Researcher: The target is the transcriptional regulator MraZ from Chloroflexota: MFFGEFEYKLDEKGRFPLPPGIRPSMKDGLILAPGTGEKCIYAYPLCEWKKLSESLKSTTVAPSKMRRLNRALFALAFDVNLDAQGRLTLPAPLKSYAGVNIEVIVAGVNNYIEIWDKETWESEKKASQEQAWQIIETLEGN

The starting design is an 87-residue minibinder: SEAEKQKAYDEIIEKLLENLLEVAMNIDDMLDEGVTEQQLKDMVKKFAEDALRKMDEKGLPDSAFQDAEQLLRAAEKFVSEAVKENQ

Co-folded model of the target and the binder:
Amino acid sequence: MFFGEFEYKLDEKGRFPLPPGIRPSMKDGLILAPGTGEKCIYAYPLCEWKKLSESLKSTTVAPSKMRRLNRALFALAFDVNLDAQGRLTLPAPLKSYAGVNIEVIVAGVNNYIEIWDKETWESEKKASQEQAWQIIETLEGN
Amino acid sequence: SEAEKQKAYDEIIEKLLENLLEVAMNIDDMLDEGVTEQQLKDMVKKFAEDALRKMDEKGLPDSAFQDAEQLLRAAEKFVSEAVKENQ
């Protein structure tokens, strides 16, 4: 289970160390995918990637939406490994997609992490906080 | 300049990935509506060819072309897999 926000700077080769608490889960490799609808990079440990695949195949309320999510996550994914020092190298296409420059935010989202350009993250954090308050109001007001 | 080439790379790759993701997100609906496997492959190939042309115009290094070609191969694979699953 991943949570919290961590800030790093990419080195000259586009690498940064994953947070120490996350590294054991990714020691056997990880899958990077472009964020769907979000200018970020999703990163899954291989075991969570398999669970996500199985979950998306199970009975759901909106099967066609699950197929779309499944396609987007799997179609353009990169299979990568951490180096011996626990550093992740971001594939150049994903860096460009997410607009990652020098400063990155690693955000834990339960079973996976998100990798964001810091400036993009700060603007998206404000939008996400507003949406969360709207959802809480709906649940409590009903 | 190197800064101009990096900016061009970023713009070209971002657009290519956006286009390929759009196909991936809608491919099952497109198949259900009668778009053929060949038409889908032609679409993703055209997106990649447009990216390659822009890279050539900007004098980008071989690694940029390799990235676009790798994305094309990934896109052709997901088209073939989606067609198999759709029958």

Where do they meet?

Modeller: Binder helices 1 and 3 cover a largely hydrophobic target patch that includes P34, A72, A75, L76, F78, P93 and Y97. Target R67, R68 and R71 lie at one end, with A92 and S96 at the other. Every structure and effect on binding here comes from computational prediction rather than measurement.

Researcher: Binder A24, in helix 1, only grazes target R71, A72 and A75. What does A24→D do to complex formation?

Modeller: Complex formation is predicted to be strongly disfavoured. The aspartate presses against target A72, and binder M25 loses its backbone hydrogen bond to target R68. Burying a charge here probably costs too much. The starting design remains the current lead.

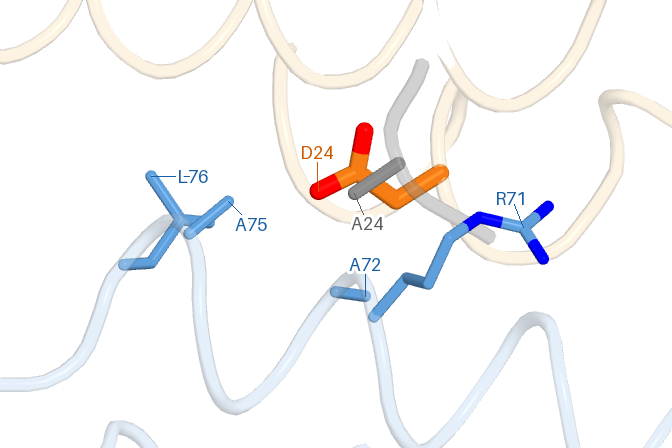
A24→D beside target R71, A72, A75 and L76, with the old side chain gray, the new one orange and target residues blue. These views use one predicted model apiece and draw its polar contacts as dashes; only those that persist from model to model count as bonds in the text.

Researcher: Binder D29, also in helix 1, forms a salt bridge with target R68. Does D29→W hold the target more firmly than the current lead does?

Modeller: No, it is predicted to hold less firmly. Tryptophan merely brushes R68, so its bulk seems to offer little in exchange for the lost charge pair.

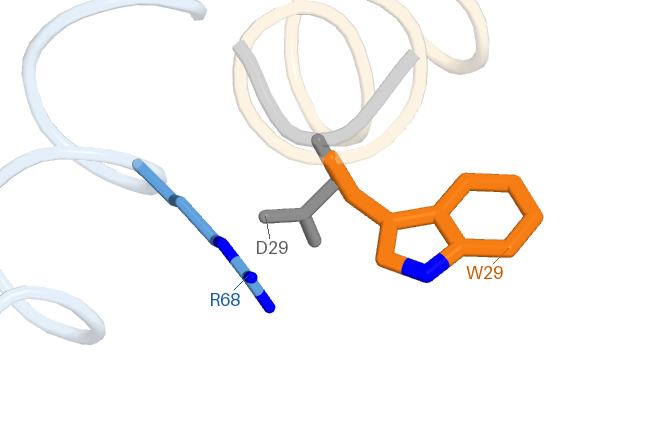
D29→W beside target R68.

Researcher: Binder Y9, early in helix 1, rests against target A92 and S96. How does Y9→S change binding?

Modeller: It sharply erodes predicted binding. The variant cannot be placed reliably on the target, so its contacts are uncertain. Serine is presumably too small to replace the ring's packing surface.

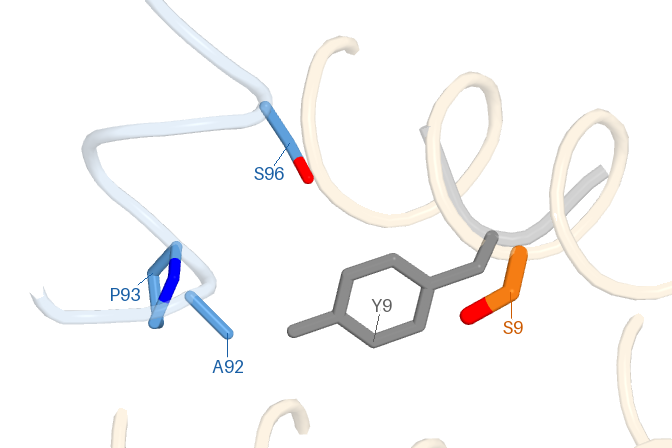
Y9→S with target A92, P93 and S96.

Researcher: The binder's F78, in helix 3, lies against target A75. Is the F78→R variant a poorer binder than the current lead?

Modeller: Yes, it is predicted to be poorer. Arginine contacts target A75 and R71, but brings its positive charge close to that of R71. Repulsion and loss of the aromatic ring may both contribute.

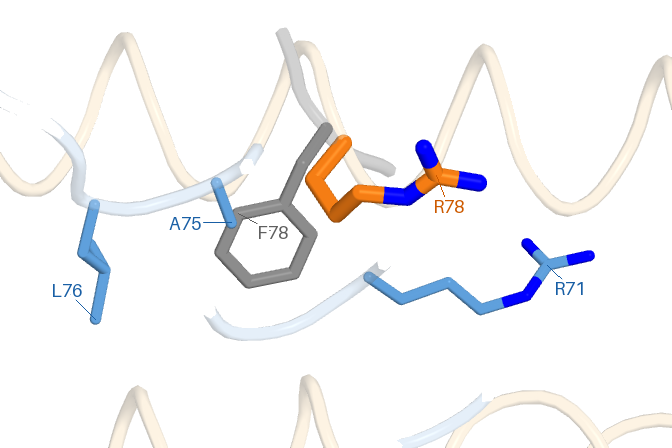
Binder F78→R with target R71, A75 and L76.

Researcher: Binder Q70, in helix 3, makes glancing contact with the target's F78. What is the outlook for complex formation with Q70→A?

Modeller: It is predicted to be essentially unaffected, and the edit is not kept. Alanine has no consistent target contact, which suggests the glutamine contributes little.

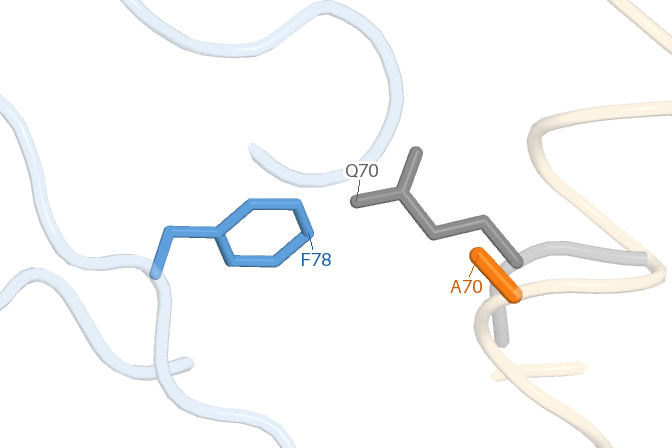
Q70→A beside target F78.

Researcher: Binder L20, in helix 1, sits against target L76. Does L20→N give a firmer hold?

Modeller: No, the expected hold is much weaker. Asparagine still reaches L76, but a polar amide is probably a poor partner for that hydrophobic side chain. Keeping a contact does not guarantee keeping its benefit.

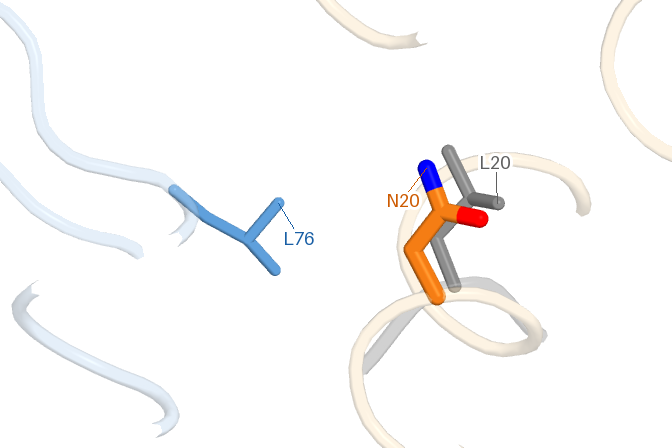
L20→N beside target L76.

Researcher: Binder E14, in helix 1, makes a salt bridge with target K39. How does E14→T change binding?

Modeller: It greatly boosts predicted binding, and this variant becomes the current lead. Threonine hydrogen-bonds to the backbone of target S96 and nestles against Y97, while binder Y9 and I13 lose their packing with S96. A short side chain offering both a hydroxyl and a methyl group apparently suits this spot better than a flexible, charged one.

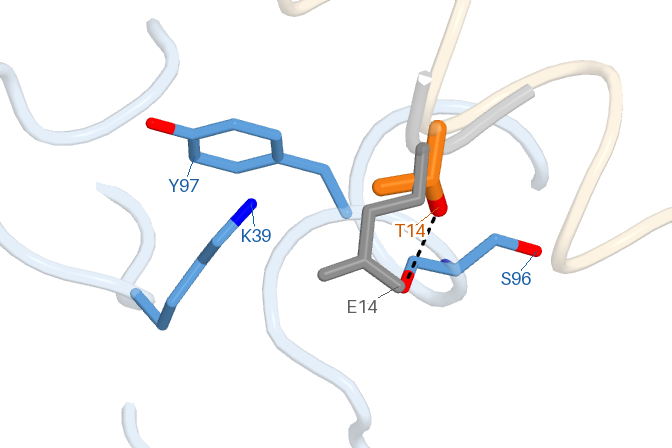
E14→T with target K39, S96 and Y97.

Researcher: In this lead, binder Y9 still contacts target A92. Is the Y9→M variant a poorer binder?

Modeller: Yes, far poorer in the predictions, with no dependable bound arrangement. Since neither serine nor the larger, hydrophobic methionine replaces tyrosine, its rigid ring or the reach of its hydroxyl may matter.

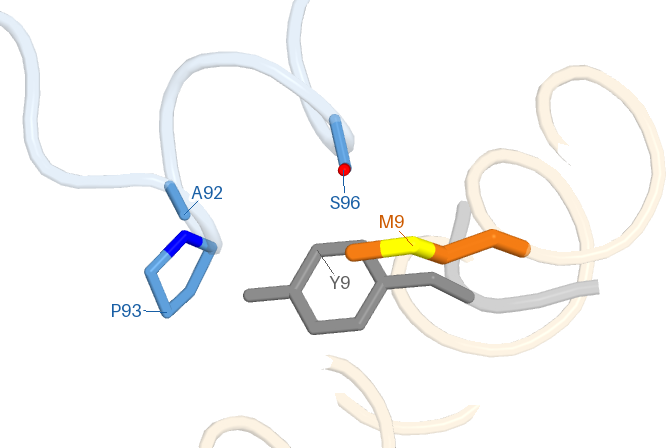
Y9→M with target A92, P93 and S96.

Researcher: Binder T14 engages the target's S96 backbone and Y97. What does T14→F do to complex formation?

Modeller: It is predicted to be heavily disfavoured. Phenylalanine contacts target K39 and Y97 but cannot make the hydrogen bond. Some packing returns around target S96, yet binder E18 loses its salt bridge to K39, and binder I27 its contact with target R71. The position seems to suit a compact hydrogen-bonding residue, and T14 stays.

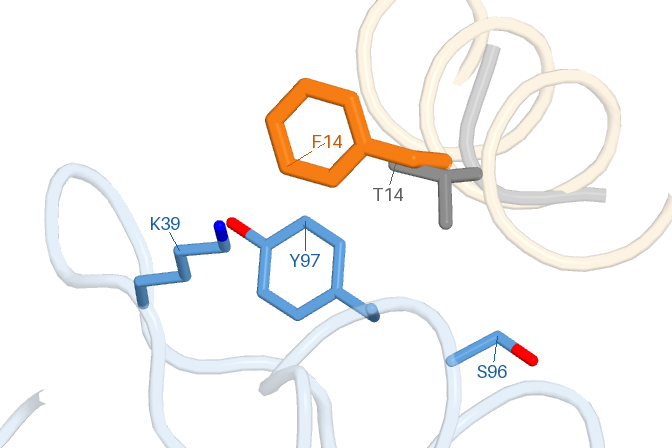
T14→F with target K39, S96 and Y97.

Researcher: Binder A74, in helix 3, scarcely reaches target A75 and L76. Does A74→M leave the target more firmly bound?

Modeller: Yes, more firmly as modelled, so the current lead now carries both T14 and M74. Methionine lies across target L76, A77 and F78, probably filling space that alanine leaves empty. Binder L17 also gains contact with target P34, and binder M25 with target R68.

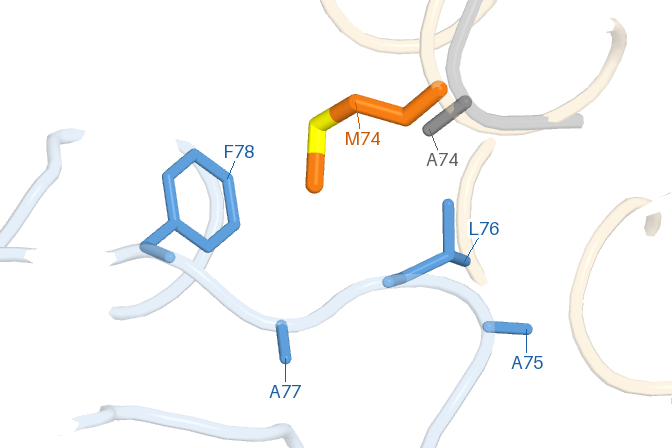
A74→M with target A75, L76, A77 and F78.

Researcher: Further along helix 3, binder A82 just brushes target R71. How does A82→R change binding?

Modeller: It leaves predicted binding about as it is, and is not carried forward. The arginine lies against R71, where added packing may offset charge repulsion. Contacts elsewhere are both gained and lost.

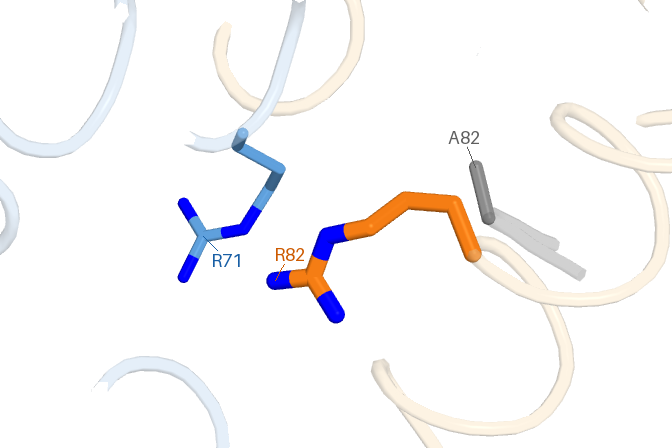
A82→R beside target R71.

Researcher: Binder L17, in helix 1, is surrounded by target P34, L76, P93 and Y97. Is the L17→R variant a poorer binder than the current lead?

Modeller: Yes, it is predicted to be much poorer, and its placement on the target is uncertain. The likely cause is putting a long, charged side chain into a hydrophobic hollow that leucine fits.

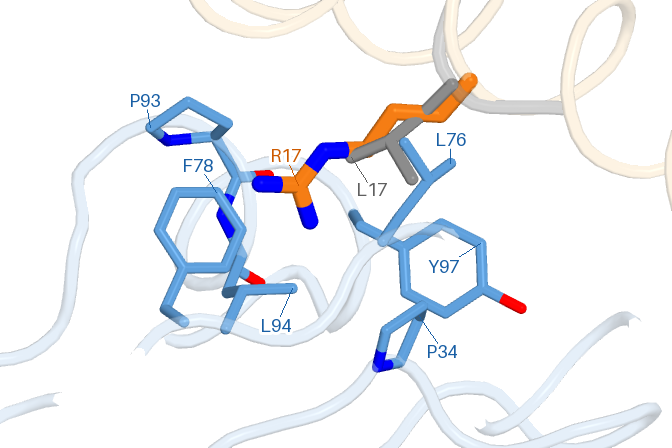
L17→R, laid onto the earlier design's pose, with target P34, L76, F78, P93, L94 and Y97.

Researcher: Binder L20 still rests on target L76. What happens to complex formation with L20→Y?

Modeller: It is predicted to be about unchanged, so leucine stays. Tyrosine keeps the L76 contact, while binder Q70 and L71 pick up packing with target F78 and P93, respectively. Taken with the asparagine variant, this suggests that position 20 needs ample nonpolar surface but accepts different shapes.

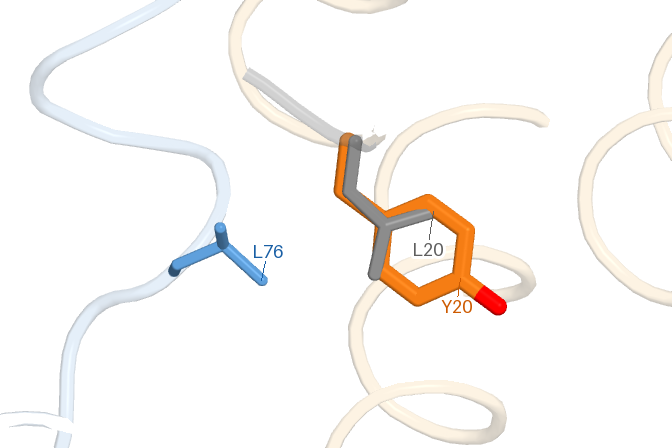
L20→Y beside target L76.

Researcher: Binder M74 spans target L76, A77 and F78. Does M74→Y hold the target more firmly?

Modeller: No, it is expected to hold about as firmly, and methionine stays. Tyrosine contacts target L76 and F78, though not A77. Either large side chain seems able to cover this patch.

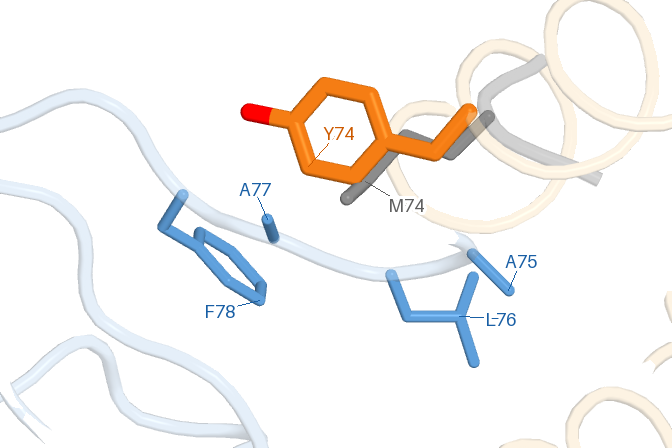
M74→Y with target A75, L76, A77 and F78.

Researcher: Binder I13, in helix 1, leans on target P93. How does I13→A change binding?

Modeller: Computed binding stays much the same, and the edit is not kept. Alanine only skims target S96, but binder L71 now meets target P93, which may compensate.

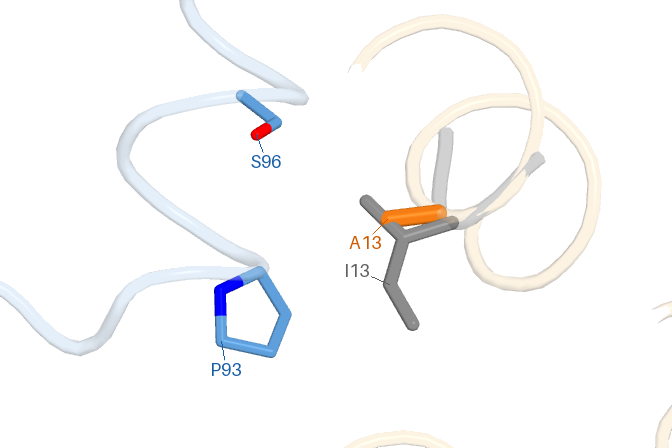
I13→A with target P93 and S96.

Researcher: Binder E85, near the end of helix 3, forms a salt bridge with target R71. Is the E85→R variant a poorer binder?

Modeller: No, it is predicted to be roughly equivalent, and the current lead stands. The bridge gives way to neighbouring positive charges, and some helix 1 packing shifts. These contacts do not readily explain the tolerance, though a residue so near the chain's end may be free to adjust.

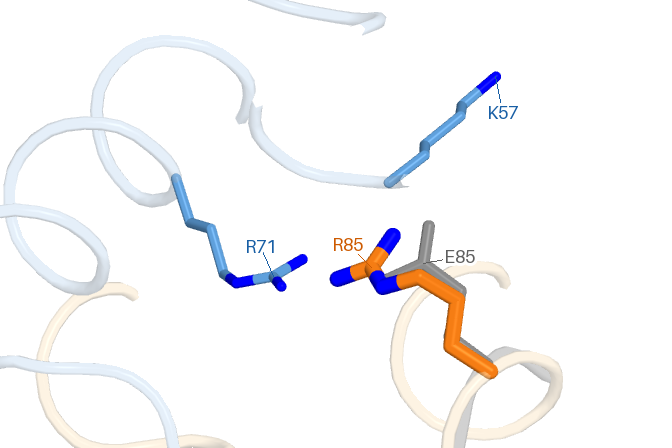
E85→R with target K57 and R71.

Researcher: Which design comes out best overall?

Modeller: The variant carrying E14→T and A74→M, which has a confidently modelled interface and is predicted to bind far better than the start: SEAEKQKAYDEIITKLLENLLEVAMNIDDMLDEGVTEQQLKDMVKKFAEDALRKMDEKGLPDSAFQDAEQLLRMAEKFVSEAVKENQ

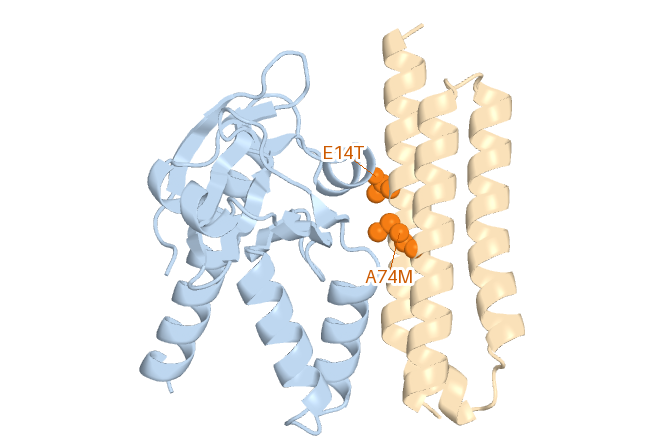
The whole final complex, with the target pale blue, the binder pale orange and the side chains from E14→T and A74→M as orange spheres.

Researcher: What does this target want from a binder?

Modeller: The predictions favour a hydrophobic centre around target L76. On the binder, that means leucine at 17, leucine or tyrosine at 20, and methionine or tyrosine at 74. Binder L21 shares this patch, although no variant tests it. Around the centre, they favour binder Y9 against target A92, binder F78 against target A75 and R71, and a compact threonine at 14 that can hydrogen-bond to the target's S96 backbone. Binder positions 13, 70 and 82 appear more forgiving.

Charge pairs differ in value. Binder D29, paired with target R68, looks worth keeping, whereas the bridge from binder E85 appears dispensable and the one from E14 is better traded for threonine's contacts. On the binder, the predictions argue against aspartate at 24, arginine at 17 or 78, a small polar residue at 20, a bulky ring at 14, and removing the tyrosine ring at 9.